The target is an NAD(P)H-dependent oxidoreductase from Armatimonadota, possibly a single domain of it, with this sequence: MRNDDRPYRSRIDNLSEMSRVLIINGSLGGRQGNTAELLAIASDALEPKAQVSHLELVREPSMDRILEEVQKADGFLFGTGTYWDSWGSPMQRFLEMTAHTEGSVLWFGKPAGVIVTAHAVGAKSVVSRLFGVLNMYGMLIPPMSGMAYTFVNEVALQTASDHLRDELWKAEDALVVVHNLLQAVEGGRDWRSWSTCEGQSGEKWLFAYSGREPSPS

We start from a 71-residue minibinder: MTEEEREEKIKLAKKAAVEVAKKEKHGDDVETEEDILKVIRKVMKDNDVEDSEETAQEMLDILRELISEEY

Co-folded model of the target and the binder:
Amino acid sequence: MRNDDRPYRSRIDNLSEMSRVLIINGSLGGRQGNTAELLAIASDALEPKAQVSHLELVREPSMDRILEEVQKADGFLFGTGTYWDSWGSPMQRFLEMTAHTEGSVLWFGKPAGVIVTAHAVGAKSVVSRLFGVLNMYGMLIPPMSGMAYTFVNEVALQTASDHLRDELWKAEDALVVVHNLLQAVEGGRDWRSWSTCEGQSGEKWLFAYSGREPSPS
Amino acid sequence: MTEEEREEKIKLAKKAAVEVAKKEKHGDDVETEEDILKVIRKVMKDNDVEDSEETAQEMLDILRELISEEY
Repeated sequence: MRNDDRPYRSRIDNLSEMSRVLIINGSLGGRQGNTAELLAIASDALEPKAQVSHLELVREPSMDRILEEVQKADGFLFGTGTYWDSWGSPMQRFLEMTAHTEGSVLWFGKPAGVIVTAHAVGAKSVVSRLFGVLNMYGMLIPPMSGMAYTFVNEVALQTASDHLRDELWKAEDALVVVHNLLQAVEGGRDWRSWSTCEGQSGEKWLFAYSGREPSPS
Repeated sequence: MTEEEREEKIKLAKKAAVEVAKKEKHGDDVETEEDILKVIRKVMKDNDVEDSEETAQEMLDILRELISEEY
């Protein structure tokens, strides 16, 4: 059997296919909740540039279907709410049921983004913890690919009267997450950044032998 | 409490909401109501409001009303 792994089809047909992004909604509210609203913004931004599929974990009983969709995906966008400083129970079940696939080709080297909602606080730590698990599964973490959005943030945006809004989460930050996720899926490096805080670095303290401070004058 | 005093506390509580939201993006973690109270007390100091437990608790109660925590 000659060339058994290359069908007679042109290899160009494969190059014309759009990348596949799987949106995994692990919130308790499913498609009717706050997480779904923010994921819809992300989905709308992805759809001109990628094939987008959705899993609603709270209503998905079939692990076989979950793994089938995961296998097809080139990248992932995970969404969850925050409950008692943790992700939603559908996300927890998903992670428990897929733990045996850690490090497999289902995940390995595929980029992931994260969107977390909360009522008030706690979403930032959920973003961090979830990325930790996803990276241990073997997923790639693009720059600025995790965000939080909260009802406190909604109040803050309505009441901030000056440039402080640039330092707050905005729903449009999901566009940065999606852009960087897609760059990573497609092997690009044209990263985007949301606004950053000025003066984030501490004072330099490492002056050892290369940058010794002069004696006081 | 006068209407003017309550309006001033609402303004301060909204400033605290802005600081909590900012920390959710760029700052240290804010995870508990005690953490929120620390933000409130900082806002009080930054706005020349006397740091009393009674005033801080009043602002927390106002902030909770603003966030709809009752549901």

The site is made mostly of helices and loops, and three stretches of the target are worth keeping in mind. Its H119 to S125 meet the binder's first loop and the ends of helices 1 and 3. Its F151 to A160 offer a largely nonpolar surface to the binder's K14, V18, V20, A21 and I67. Farther on, the target's E167 to D173, together with W194 to C197, receive the binder's K22, K25 and H26.

All the structures and binding effects that follow are computed, and none has been measured. We compare each variant with the best design so far, which we call the template. Mutations always refer to the binder.

We begin with K23Y/R64F, which scores about level with the template. Position 23, in helix 1, hydrogen-bonds to the target's K124 through its backbone, which tyrosine does just as lysine did. Position 64, in helix 3, has no lasting contact as either residue. The new rings apparently find nothing to grip, and we keep the template.

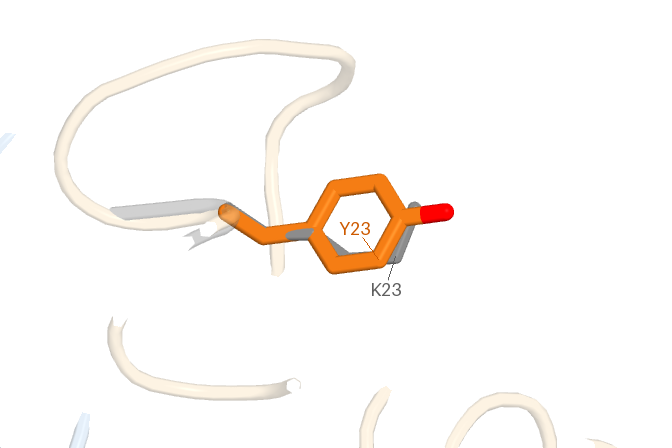
K23Y, with no target residue near enough to draw; in the close-ups, old side chains are gray, new ones orange and target residues blue. Dashes in these pictures mark polar contacts in a single prediction; the description keeps to bonds found in a majority of the models.

A21L/K25M, both in helix 1, is expected to hurt badly. The variant cannot be placed reliably on the target, so we have only the old contacts to reason from. A21 sits against the target's N153, where leucine may not fit. K25 lies along the target's L168, W169 and W194, and its amine bonds to the L168 backbone and pairs with D173. Methionine keeps the greasy stem but can make neither polar interaction.

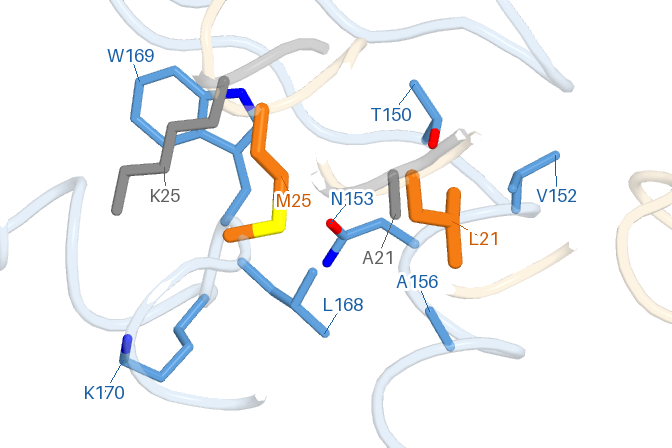
A21L/K25M laid onto the template's pose, near the target's V152, N153, L168 and W169.

V20F/K25M also scores far below the template, again without a trustworthy pose. V20 normally rests on the target's V152, and phenylalanine could crowd it. With K25M in both variants, the lost amine is a suspect, though we have not seen that mutation alone.

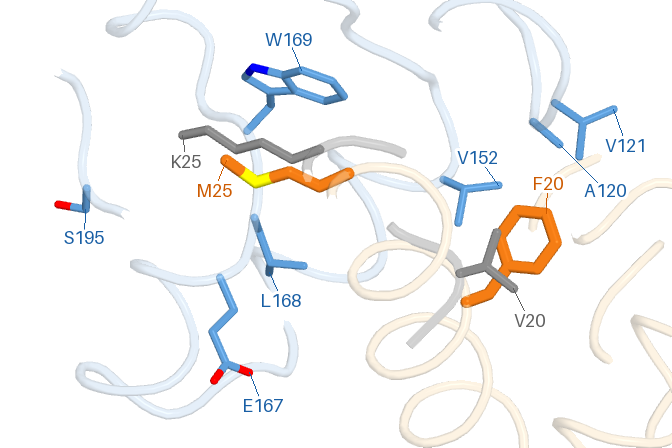
V20F/K25M, with the target's V121, V152, L168 and W169.

For A21Q/V30W the predicted effect is strongly negative, and the binding mode is uncertain. In the template, A21 touches the target's N153, while V30, in the binder's loop, touches the target's V121. Both replacements add bulk at an existing contact, so either could push the partners apart.

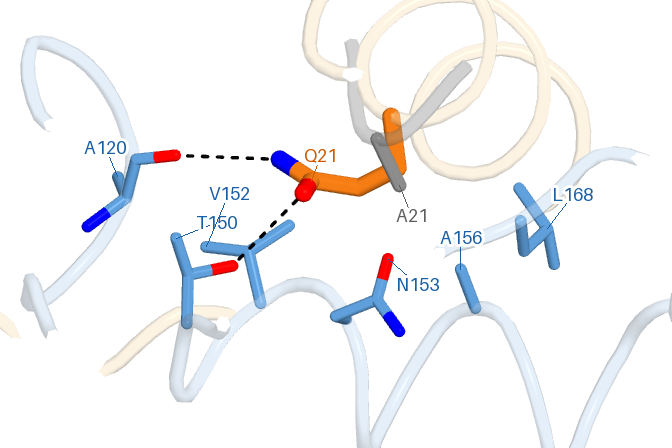
A21Q among the target's T150, V152, N153 and A156.

E31D/S68D is expected to make little difference. In the loop, E31 only grazes the target, whereas the shorter D31 hydrogen-bonds to its S125. Position 68, in helix 3, stays at the fringe near the target's H119. The binder's D29 and V30 gain hydrogen bonds, but K23 and I67 lose theirs. Gains and losses may cancel, and neither mutation is kept.

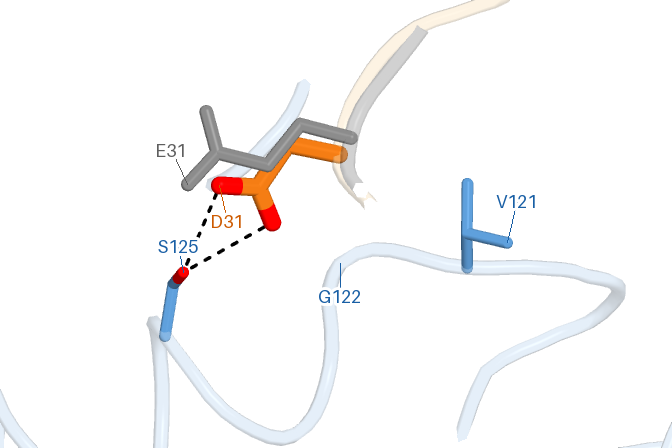
E31D beside the target's V121, G122 and S125.

With K14R/K22Y, the predicted effect is roughly neutral. Both sit in helix 1. Arginine leans on the target's T159 as lysine did, while Y22 still touches the target's E167 but gives up the salt bridge. The binder's K25 also loses its bond to the L168 backbone. We stay with the starting design.

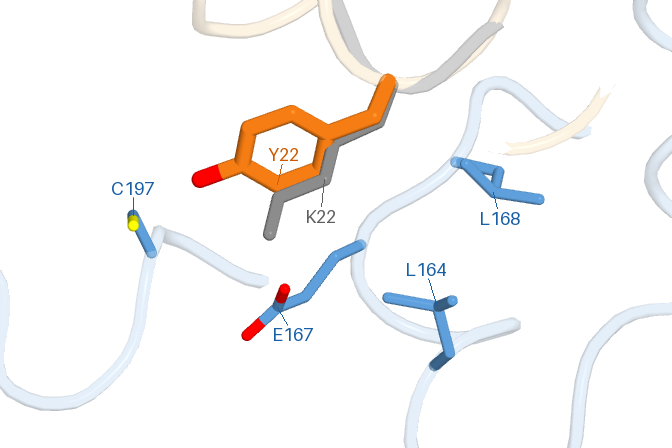
K22Y near the target's L164, E167, L168 and C197.

E31D/E70Q scores far above the template. D31 again bonds to the target's S125, and the binder's V30 gains a backbone bond with the target's G122. At the end of helix 3, E70 had no stable contact, but Q70 settles against the target's F151, E154 and V155 and hydrogen-bonds to Q158. Plausibly, a neutral amide can approach E154 where a carboxylate is repelled. Since E31D brought no gain with its earlier partner, Q70 is the likelier driver, although this does not isolate it. We carry both mutations forward as the new template.

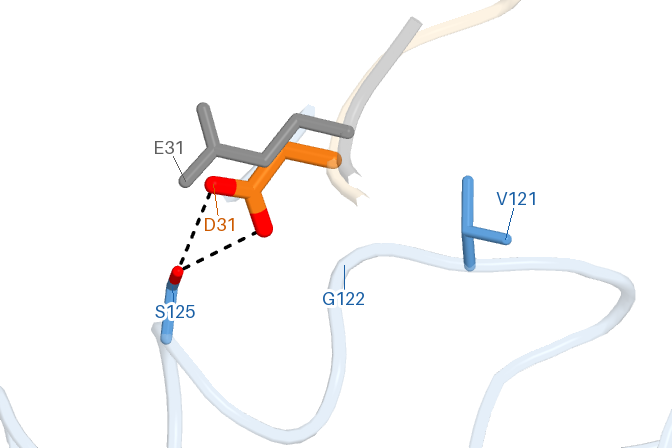
E31D with the target's V121, G122 and S125.

E19K/D35H is expected to hurt a great deal. Neither position, in helices 1 and 2 respectively, holds on to the target before or after. Elsewhere the binder's K22, L66 and Q70 lose contact with the target's L168, V155 and E154. The contacts don't explain why these indirect losses occur.

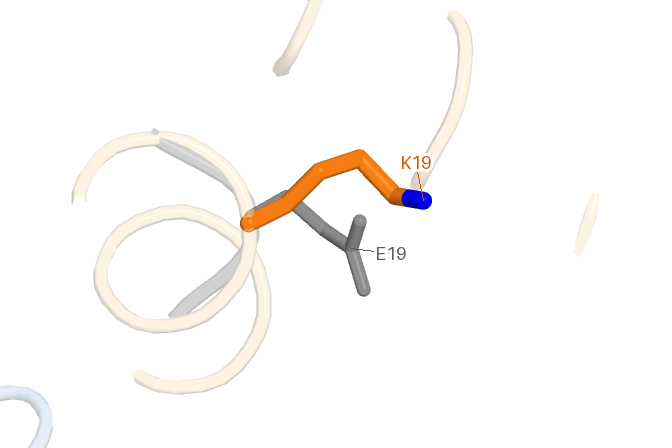
E19K, with no target residue close enough to be shown.

The predicted effect of K25R/D31F is sharply negative. Arginine finds hydrogen bonds to the target's backbone at D166, L168 and S195, but loses the D173 salt bridge and the W194 contact. F31 trades the bond to S125 for contact with the target's V121, and the binder's V30 lets go of V121 and G122. Keeping a positive charge at position 25, it seems, does not preserve lysine's fit.

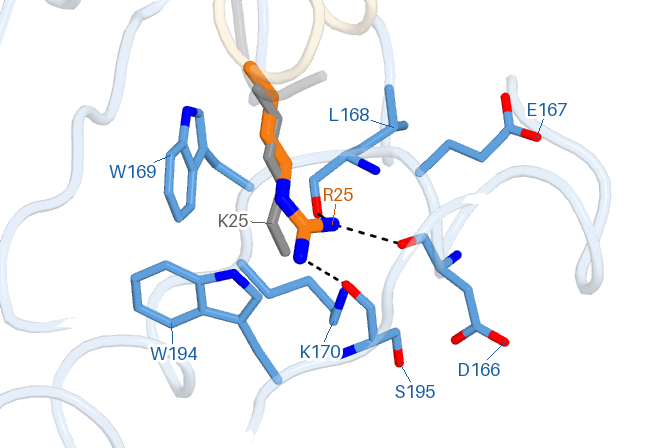
K25R with the target's D166, L168, W169, W194 and S195.

A17W/V30Y scores far below the template. In helix 1, A17 touches the target's V155, while tryptophan instead contacts V152 and bonds to its backbone. The binder's V20, A21 and K22 each lose a contact, as though the ring were wedging the helix away. Y30 keeps neither of valine's interactions with the target's V121 and G122.

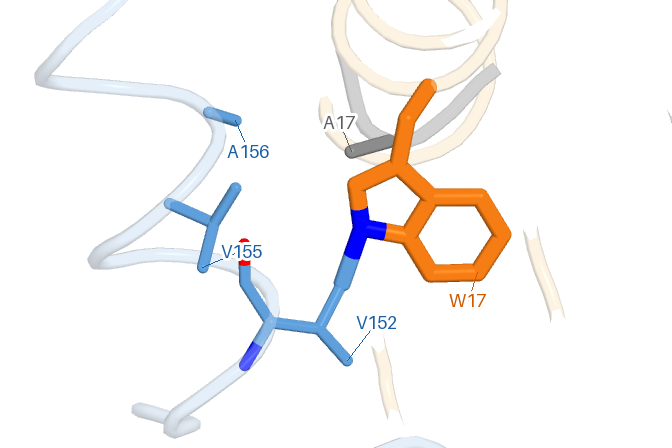
A17W beside the target's V152, V155 and A156.

V30M/Q70N is expected to hurt, though less severely. M30 keeps the backbone bond to the target's G122 but loses V121. N70 still bonds to the target's Q158, yet no longer lies against F151, E154 and V155. Asparagine is one carbon shorter, which suggests that glutamine's length matters along with its amide.

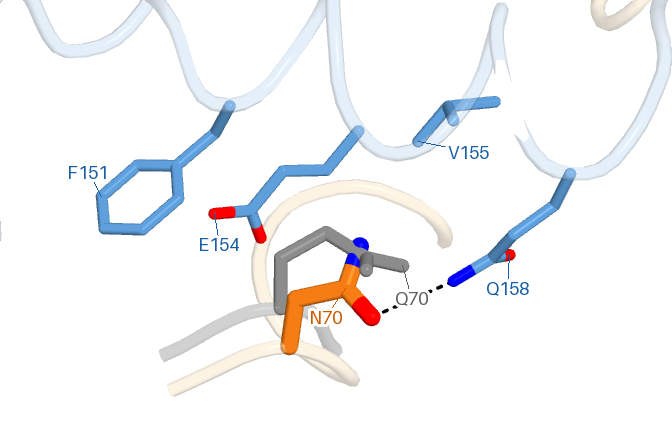
Q70N near the target's F151, E154, V155 and Q158.

For V30K/I67V we get a large negative predicted effect and no dependable pose. Lysine puts a charge where valine met the target's nonpolar V121, not far from its K124. In helix 3, valine shortens the side chain that covered the target's F151 and V152. Either could be responsible.

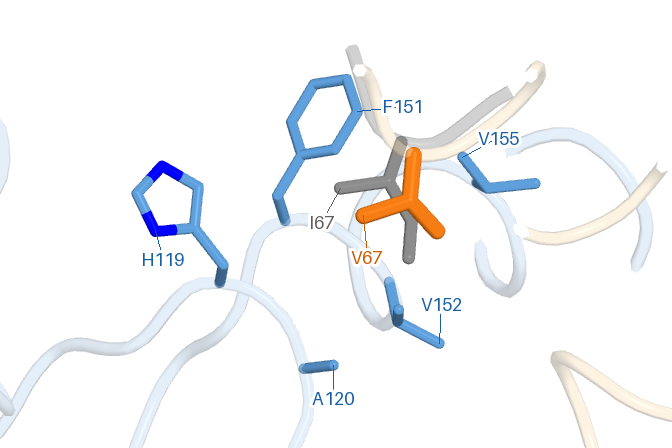
I67V with the target's H119, F151, V152 and V155.

K23R/Q70E scores below the template. R23 retains the backbone bond to the target's K124, but the restored E70 loses its contacts with F151, E154, V155 and Q158. The binder's A17 and L66 also leave the target's V155. Position 23 looks unchanged, so this supports our reading that a negative charge is unwelcome at position 70.

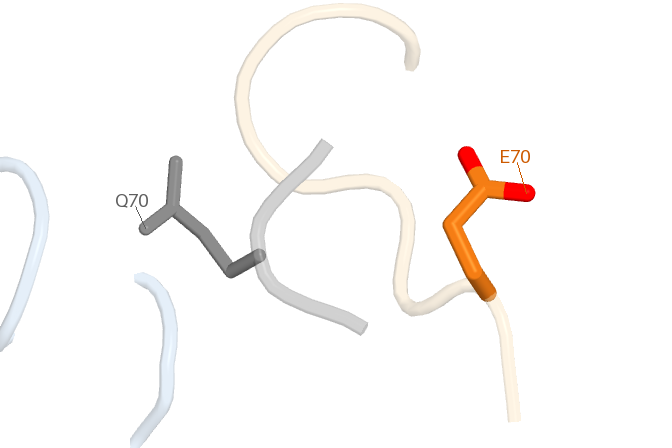
Q70E with the old binder laid onto the new pose, and no target residue near enough to draw.

K14M/I67V is expected to hurt considerably. M14 keeps the target's T159 and adds V155, while V67 keeps F151 but exchanges V152 for H119. The binder's A17, V18 and L66 lose contacts with that same target helix. Both variants carrying I67V fare poorly, hinting that isoleucine's extra carbon helps seat helix 3.

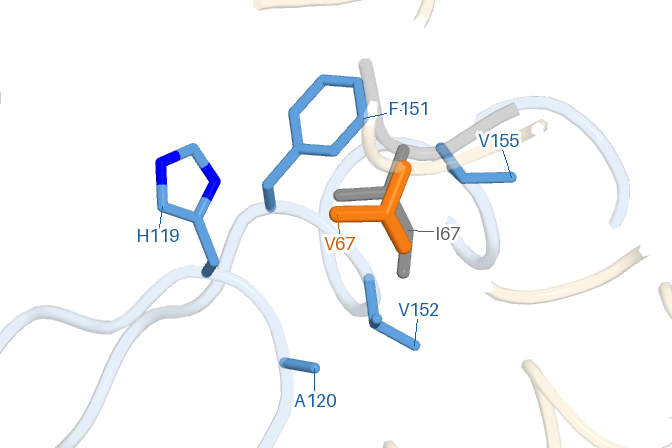
I67V amid the target's H119, A120, F151, V152 and V155.

The predicted effect of K14R/D29G is positive. R14 touches the target's T159 as before, and loop position 29 remains marginal, near the target's K124. The binder's A17 gains the target's A156 and K25 gains a backbone bond to K124, while E24 loses its bonds to G122 and W169 and V30 loses V121. Glycine may let the loop relax, and K14R brought no gain earlier, but the contacts do not settle the cause. Both mutations enter the template.

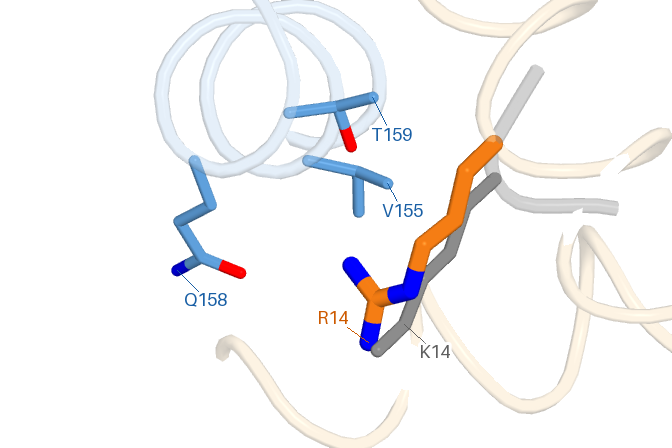
K14R beside the target's V155, Q158 and T159.

R14W/E24Y scores far below that template. W14 spreads across the target's V155, Q158 and T159. In helix 1, E24 engaged the target's K124, whereas Y24 also reaches A120, A123, A148 and T150 and bonds to the backbone of A120 and G122. Yet the binder's A17 and V18 lose contacts with the target's V155, A156 and T159. The rings may win their new contacts by displacing the helix beneath them.

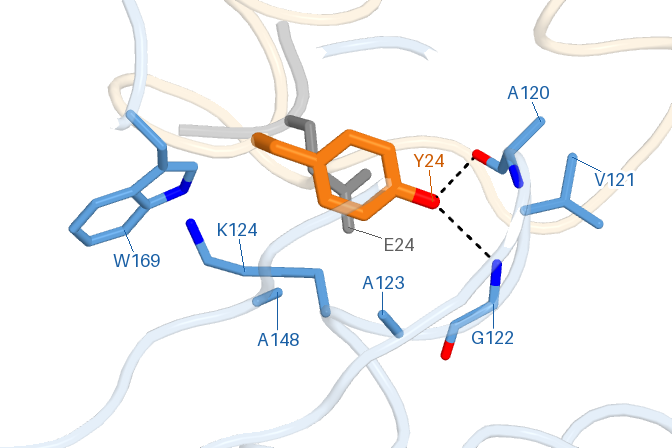
E24Y among the target's A120, G122, A123, K124 and A148.

Our best design therefore carries K14R/D29G/E31D/E70Q, and it scores far above the start, with a confidently predicted interface: MTEEEREEKIKLARKAAVEVAKKEKHGDGVDTEEDILKVIRKVMKDNDVEDSEETAQEMLDILRELISEQY

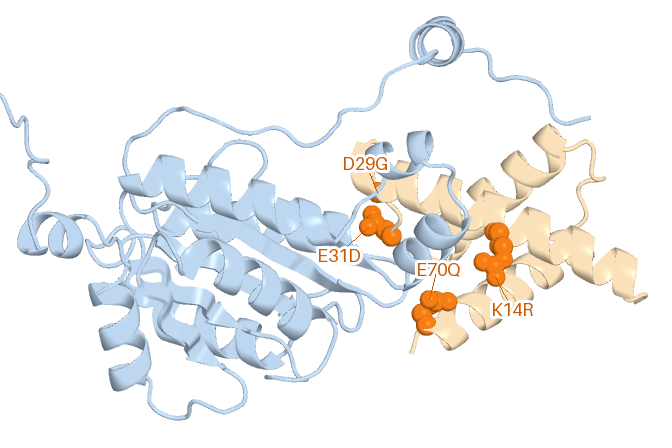
The final complex, with the target pale blue, the binder pale orange and the side chains that differ from the start as orange spheres.

So what does this target want? Because the mutations came in pairs, the preferences at single positions are inferences. The predictions favor a close, nonpolar fit against the target's F151 to A160, with alanine at binder positions 17 and 21, valine at 18 and 20, and isoleucine at 67. Beside these they favor glutamine at 70, neutral near the target's E154 and long enough to lie on F151 and V155 while bonding to Q158. At 25 they favor lysine, its stem on the target's L168, W169 and W194 and its charge paired with D173.

Along the target's G122 to S125, the favored binder offers hydrogen bonds from E24, the backbone of G27 and V30, and a short aspartate at 31. Glycine at 29 and arginine at 14 are favored as a pair. The predictions argue against bulky side chains at 14, 17, 20, 21, 24 and 30, against replacing K25 or shortening I67, and against an acid at 70.